Student: The target is the transcriptional regulator SlyA from Fusobacterium, possibly one domain of it: MKCTYRSLMLQNHLSYQKKVYDRLSKNNLSLSIGQPKIFDFLLDCDECMQKDIALGCQIEPASVTSVLLQMEQKGYIFRRNKNGNRRSLYVSLTEVGEKTAKKVREIMEEVEKDALNGISGEEIEELIFLLSKVNENLIK

The starting minibinder is: SELEFYARLAEFYMDNPAAFYRAVRDAYAKANGGSVNDEEFAHFYIDFLLLVHRKYIKYEDSQ

Folding the sequences together gives this model.
């Protein structure tokens, strides 16, 4: 069985996602695909435009609209215009949404720590450095 | 073959992940009486992608 860069990157991403969703379920968080990413993004952003969420989370604009509608319906976010401009929707976490987002981030960090178990701090720094170089090569 | 079927699914996913997601969600809904539980589907979708990826690796190794 070949262990190549392309196979490991996709496998690691999917395995990480599986662990995150399993842990979310154990914490009684019923989230759909895409919601954890958006929660994590919104914690670092007091109020941001819907298009910025699509860009920052690397989610197609049509998909972001659908996921945000679901989150709004569940009371996790609210959306508002500035000065009555309906074309510029800004997204904020509700109080419940903020508590949920903090728990989501905590779970994501726990799974990350589990994934890195047995790897030294220096090795983790090197890993991040090398992956950053790969990403720079891919986006240029 | 089964492997070729999953390889075509992997290619679909790589070409257009959003369209793939919608197609799988629609098929899941049909199989479950027309409704979709978001959390149950998220778990199914991730497991399905893991299966598709695993089968695709086997397909590439057999070529």
């Amino acid at each position: 069985m070949k262990c190549t860069y392309r196979s490991l990157m996709l496998q690691n991403h999917l395995s990480y996602q599986k662990k995150v969703y399993d842990r979310l379920s154990k914490n009684n968080l019923s989230l759909s695909i895409g919601q954890p990413k958006i929660f994590d993004f919104l914690l670092d952003c007091d109020e941001c435009m819907q298009k910025d969420i699509a860009l920052g989370c690397q989610i197609e604009p049509a998909s972001v609209t659908s996921v945000l509608l679901q989150m709004e319906q569940k009371g996790y976010i609210f959306r508002r215009n500035k000065n009555g401009n309906r074309r510029s929707l800004y997204v904020s976490l509700t109080e419940v949404g903020e508590k949920t987002a903090k728990k989501v981030r905590e779970i994501m960090e726990e799974v990350e720590k589990d994934a890195l178990n047995g790897i030294s701090g220096e090795e983790i720094e090197e890993l991040i450095f090398l992956l950053s170089k790969v990403n720079e090569n891919l986006i240029k | 073959s089964e492997l070729e079927f999953y390889a075509r699914l992997a290619e679909f996913y790589m070409d257009n992940p959003a369209a793939f997601y919608r197609a799988v969600r629609d098929a899941y809904a049909k199989a479950n009486g027309g409704s979709v539980n978001d959390e149950e589907f998220a778990h199914f979708y991730i497991d399905f992608l893991l299966l598709v990826h695993r089968k695709y690796i086997k397909y590439e190794d057999s070529q």

Every structure and binding effect we discuss is predicted by computation, not measured.

The first round swaps H43R and H53G in the binder's third helix. What changes?

Tutor: His43 touches the target's Tyr21 and hydrogen-bonds to its Asp22 and Ser25; His53 lies against its Ser7, Leu10 and Gln11. The variant outperforms the start in silico and becomes the baseline. Arg43 forms a salt bridge with target Asp22, despite nearby Lys18. Gly53 only grazes the target, while binder Tyr13 and Met14 gain contacts. The charge pair or the freed space could be responsible.

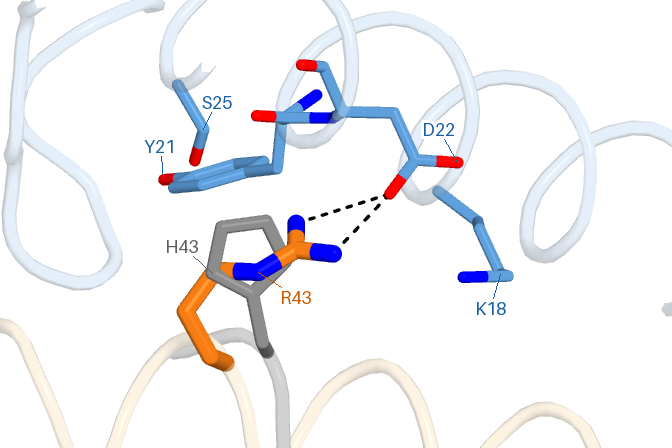
H43R beside target Lys18, Tyr21, Asp22 and Ser25, with the old side chain gray, the new one orange and target residues blue. In every panel, a dashed line is a polar contact in that particular model; the description keeps to bonds found in a majority of the models.

Student: What about L49F with R54K?

Tutor: Leu49 rests on the target's Leu14, and Arg54 skims its Gln11. Predicted affinity is far lower, with no reliable binding pose. Phenylalanine may be too bulky there, though the lysine could contribute.

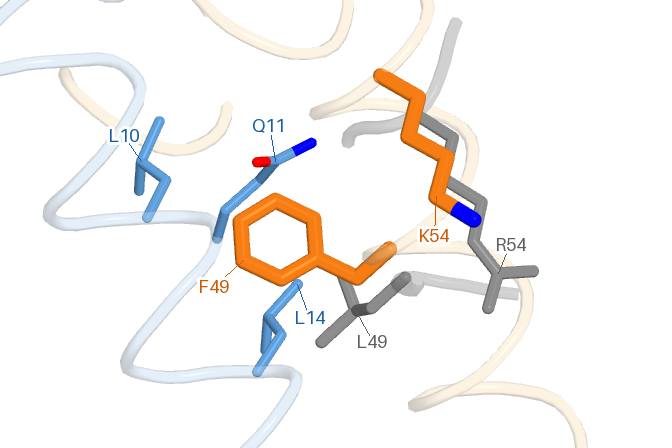
L49F and R54K near target Leu10, Gln11 and Leu14.

Student: And Y13F with A18F?

Tutor: Tyr13, in the first helix, covers target Leu10 and Leu14; Ala18, in the second, meets target Glu60. This comes out behind in the prediction. Phe18 adds contact with target Ile59, but Phe13 loses Leu14 and binder Met14 loses the target's Arg6 and Leu10, suggesting a looser first helix.

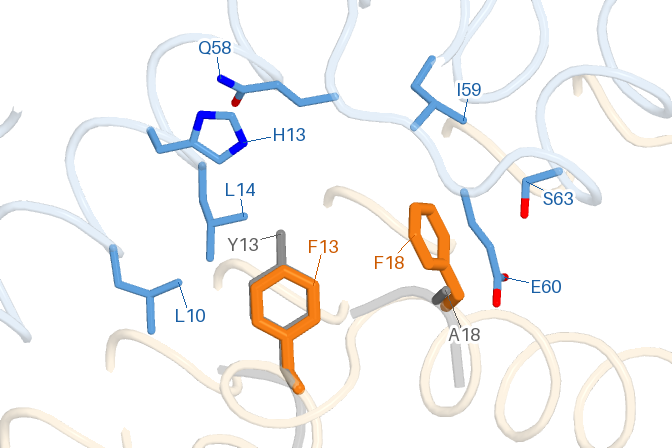
A18F and Y13F with target Leu10, Leu14, Ile59 and Glu60.

Student: How do Y45D, G53I and I57M fare?

Tutor: Tyr45 leans on target Ile33, Gly53 sits near its Gln11 and Leu14, and Ile57 touches Gln11. The variant underperforms badly in silico and finds no convincing pose. Replacing a ring with a charge beside greasy Ile33 is one plausible cause among three swaps.

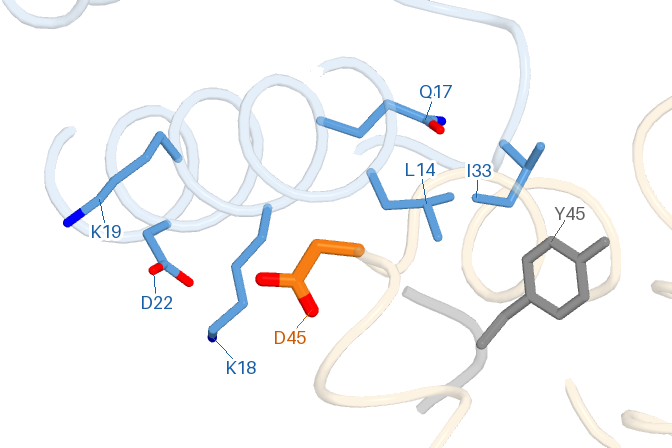
Y45D placed on the baseline pose, near target Gln17, Lys18 and Ile33.

Student: Suppose we take G53D and I57V.

Tutor: Both positions face the target's Gln11, and Gly53 also borders its Leu14. Predicted affinity falls sharply, and the placement becomes uncertain. Aspartate may bury an unpaired charge beside that leucine.

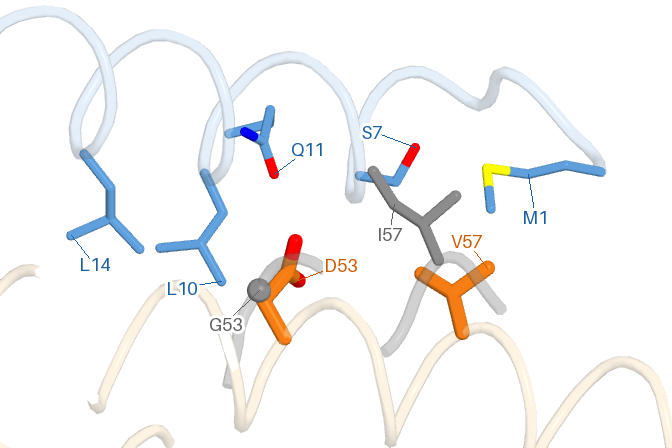
I57V and G53D near target Ser7, Gln11 and Leu14.

Student: What happens with E39M, A42F and R43Y?

Tutor: Glu39 pairs with target Lys74, Ala42 nestles against its Ser32 and Ile33, and Arg43 pairs with its Asp22. The design comes out far behind in the prediction, without a trustworthy pose. Both charge pairs are removed, and phenylalanine may crowd alanine's spot.

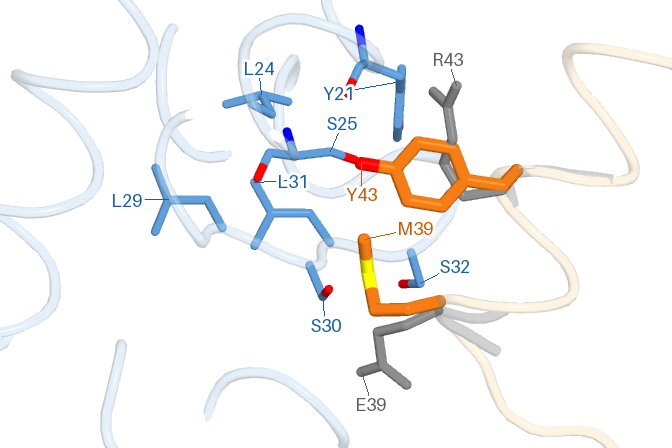
R43Y and E39M placed on the baseline pose, near target Tyr21, Ser25 and Ser30.

Student: Next, A18V and R43K?

Tutor: Ala18 contacts target Glu60, and Arg43 holds the bridge to target Asp22. Predicted affinity is much lower, and no pose is dependable. Lysine keeps the charge but lacks arginine's broad hydrogen-bonding group, and valine suits helices less than alanine. Still, the contacts don't explain so large a drop.

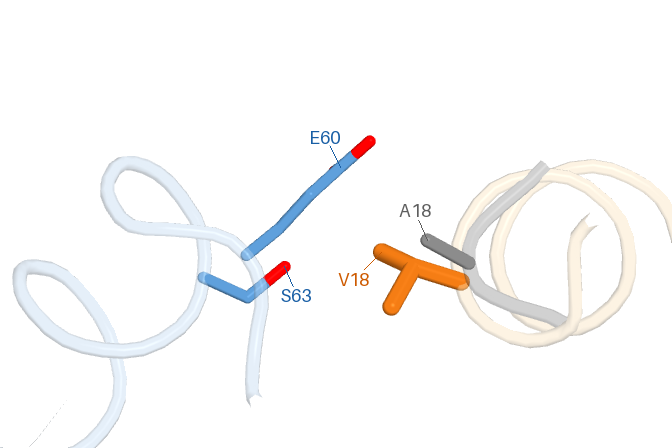
A18V placed on the baseline pose, near target Glu60 and Ser63.

Student: What of Y13W and D61E?

Tutor: Tyr13 lies on target Leu10 and Leu14, while Asp61 brushes its Met1 and Cys3. The pair underperforms in silico. Trp13 keeps both leucines and Glu61 reaches target Lys2, but binder Met14 loses its contacts and binder Tyr56 its hydrogen bond to target Arg6. The larger ring may displace its neighbours.

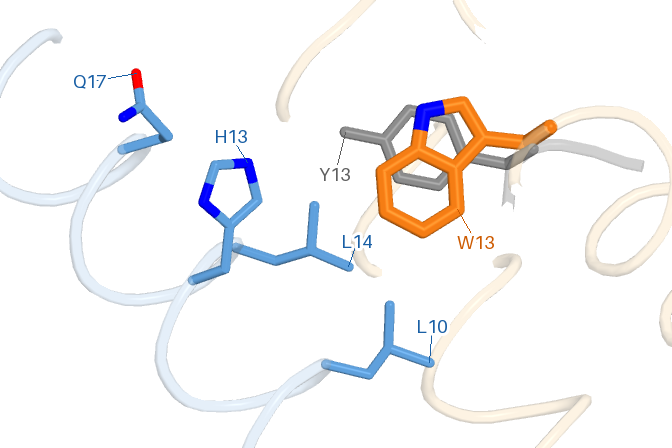
Y13W with target Leu10, His13, Leu14 and Gln17.

Student: And L50A with D61K?

Tutor: Leu50 spans target Leu14 and Lys18; Asp61 hardly reaches the target. Predicted affinity is higher, so both swaps join the baseline. Ala50 retains only Lys18, Lys61 skims target Met1, and binder Ile57 gains target Ser7. A smaller side chain may let the helix settle, though neither swap is tested alone.

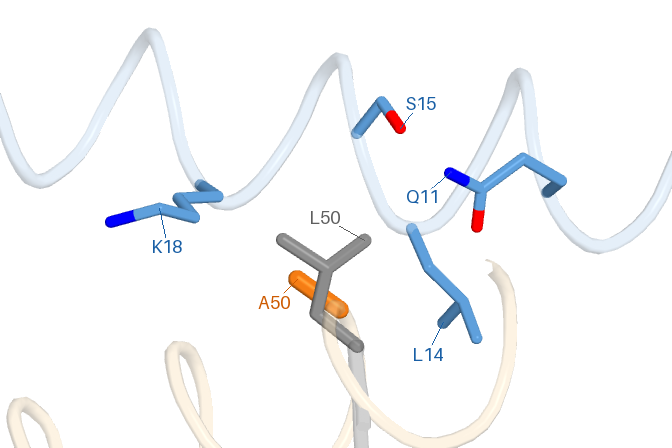
L50A with target Gln11, Leu14, Ser15 and Lys18.

Student: How about E39Q and R43D?

Tutor: Glu39 bridges to the target's Lys74. Arg43 now engages its Tyr21 and Ser25 as well as Asp22. This underperforms heavily in silico. Gln39 keeps only target Ser30, and Asp43 has no lasting contact. Losing both bridges and putting an acid near Asp22 probably explains it.

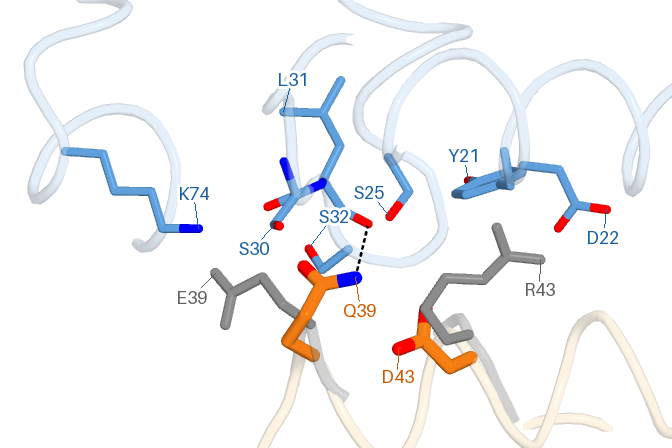
E39Q and R43D with target Asp22, Ser25, Ser30 and Lys74.

Student: What do A18S and Y59W do?

Tutor: Ala18 touches target Glu60; Tyr59 has no regular partner. The prediction is about level, so the baseline stays. Ser18 hydrogen-bonds to that glutamate and Trp59 stays uninvolved, while the binder's own Glu60 loses its bridge to target Arg6. Gain and loss may cancel.

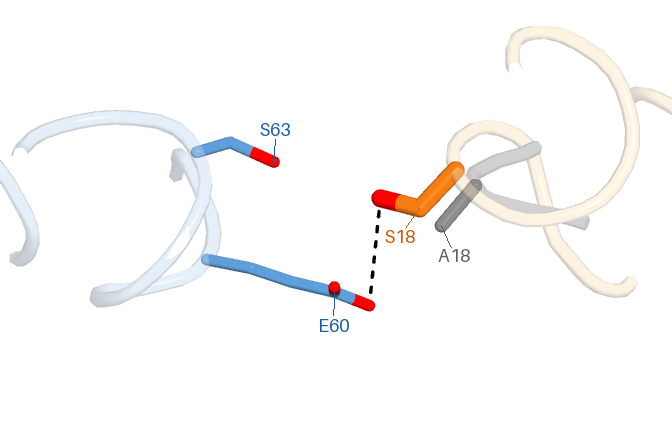
A18S beside target Glu60 and Ser63.

Student: And Y21L with L49M?

Tutor: Binder Tyr21 rests on target Ile33, and Leu49 on target Leu14. Predicted affinity is essentially unchanged, and neither swap is kept. Both replacements hold the same partners, suggesting that leucine and flexible methionine supply comparable greasy surface.

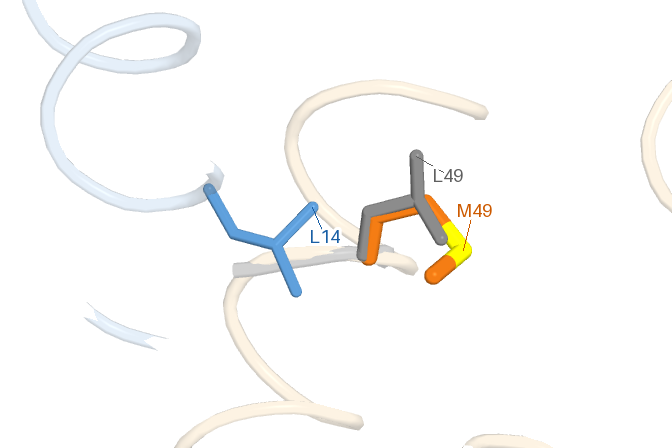
L49M beside target Leu14.

Student: What about E39Y and E60N?

Tutor: Glu39 pairs with target Lys74. Binder Glu60 hydrogen-bonds to the target's Thr4 and Ser7 and bridges to its Arg6. The variant comes out behind in the prediction. Tyr39 bonds to target Ser25, which Arg43 releases, and Asn60 scarcely reaches Ser7. Removing both acids probably weakens both ends of the helix's grip.

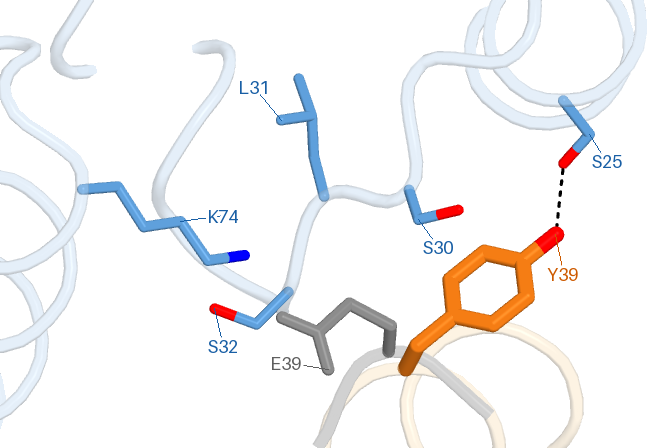
E39Y with target Ser25, Ser30 and Lys74.

Student: How do S35T, D38E and I57V compare?

Tutor: Ser35, in a loop, has no stable contact; Asp38 hydrogen-bonds to target Gln70; Ile57 touches target Ser7, Leu8 and Gln11. The result is roughly a tie in silico, leaving the baseline unchanged. Thr35 remains free, Glu38 rests against Gln70, and Val57 gives up only Leu8, apparently a dispensable contact.

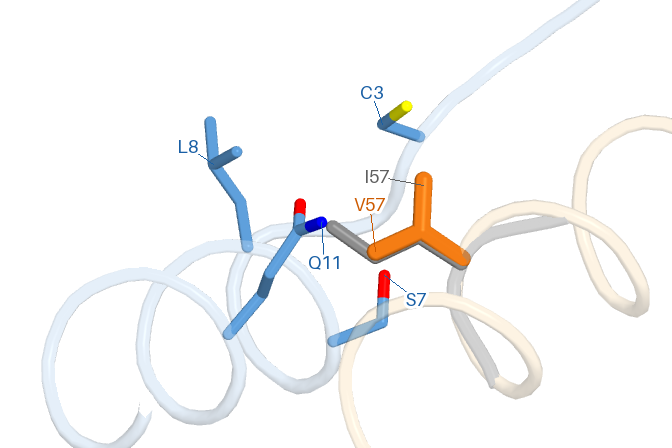
I57V with target Ser7, Leu8 and Gln11.

Student: And I57V with E60D?

Tutor: Ile57 has those same partners, and binder Glu60 holds target Thr4, Arg6 and Ser7. This outperforms the baseline in silico and replaces it. Val57 again drops Leu8. Asp60 loses the Arg6 bridge but keeps the hydrogen bonds and adds target Cys3. The shorter acid may fit this helix start more snugly, though it isn't tested without the valine.

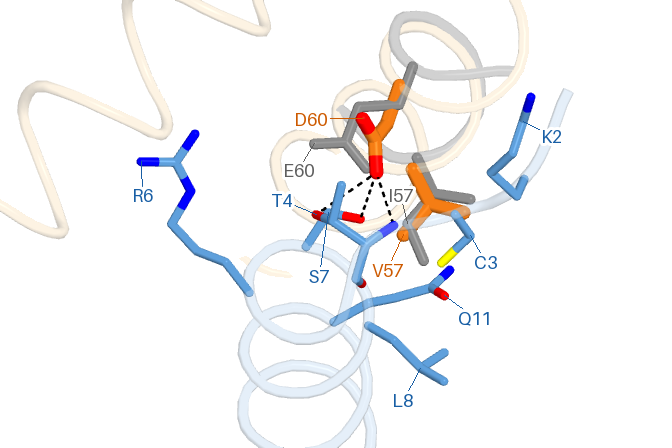
E60D and I57V with target Cys3, Thr4, Arg6 and Ser7.

Student: What follows from D47S and G53D?

Tutor: Asp47 bridges to target Lys18, although close to its Asp22; Gly53 borders its Gln11 and Leu14. Predicted affinity is far lower, with no credible pose. Asp53 accompanied a similar collapse earlier, making it the suspect, but the removed bridge may matter too.

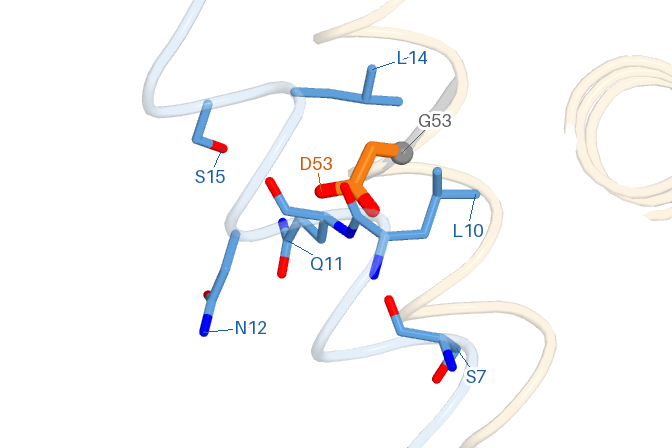
G53D placed on the baseline pose, near target Leu10, Gln11 and Leu14.

Student: What about Y21E, D38E and V52I?

Tutor: Binder Tyr21 touches target Ile33, Asp38 bonds to target Gln70, and Val52 has no consistent target contact. The trio comes out ahead in the prediction and is carried forward. Glu21 still meets Ile33, Glu38 touches Gln70 without the hydrogen bond, and Ile52 stays off the interface. Binder Phe41 gains Ile33 as Ile46 loses it, and Arg43 regains a bond to target Ser25 lost in the last baseline change. These shifts don't clearly explain the gain.

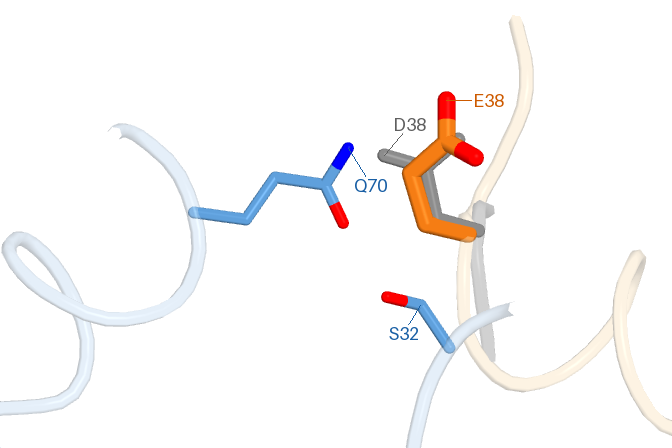
D38E with target Ser32 and Gln70.

Student: And Y13I with A50R?

Tutor: Tyr13 covers target Leu10 and Leu14, and Ala50 touches target Lys18. The variant falls far behind in the prediction. Ile13 loses its hold on the target, and binder Met14 loses target Arg6. Arg50 bonds to target Ser15 but brings positive charge against Lys18. The lost ring and the repulsion could both hurt.

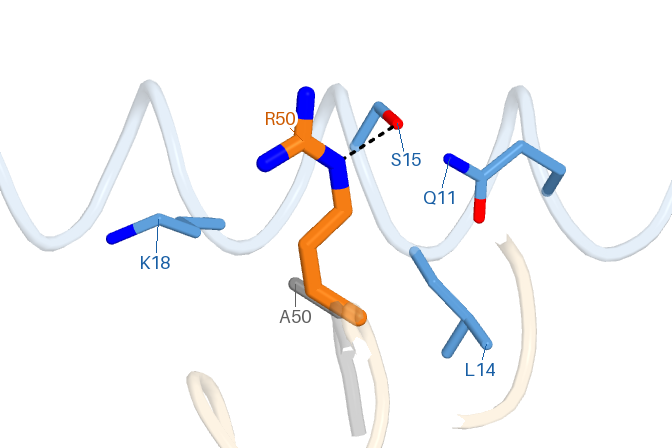
A50R with target Gln11, Leu14, Ser15 and Lys18.

Student: Which design is best overall?

Tutor: The one from the Y21E, D38E and V52I round, which also carries H43R, L50A, H53G, I57V, E60D and D61K. It far outperforms the start in silico, with a confidently modelled interface: SELEFYARLAEFYMDNPAAFERAVRDAYAKANGGSVNEEEFARFYIDFLALIGRKYVKYDKSQ

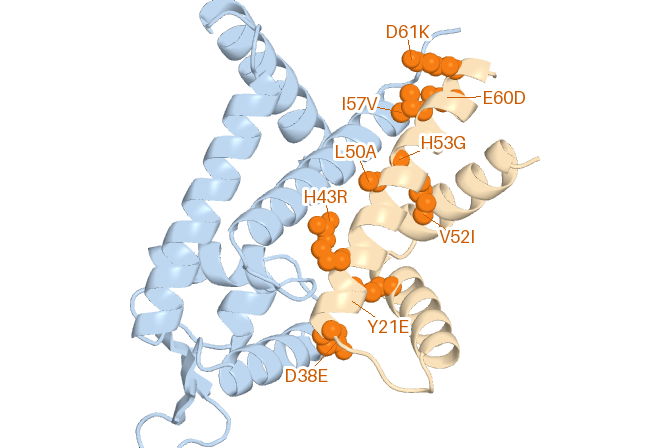
The whole final complex, with the target pale blue, the binder pale orange and side chains that differ from the start as orange spheres.

Student: So what does this target want from a binder?

Tutor: The predictions favor a long helix with polar anchors around a greasy middle. At one end, binder Glu39 pairs with target Lys74 and Arg43 with target Asp22, while Asp47 meets target Lys18. At the other, a short acid at binder position 60 hydrogen-bonds to target Thr4 and Ser7.

Between them, the target's Leu10 and Leu14 are covered by the binder's Tyr13, Met14, Tyr56 and a leucine or methionine at 49. Binder Phe41, Ala42 and Tyr45 gather around target Ile33, and Ile46 lies on the target's Gln17, Lys18 and Tyr21. Small residues are favored at binder positions 50 and 53, while positions 35 and 59 seem tolerant.

The predictions argue against replacing binder Tyr13, Glu39 or Arg43, against aspartate at 45 or 53, phenylalanine at 42 or 49, and arginine at 50. Since every round combines swaps, each single-position preference remains an inference.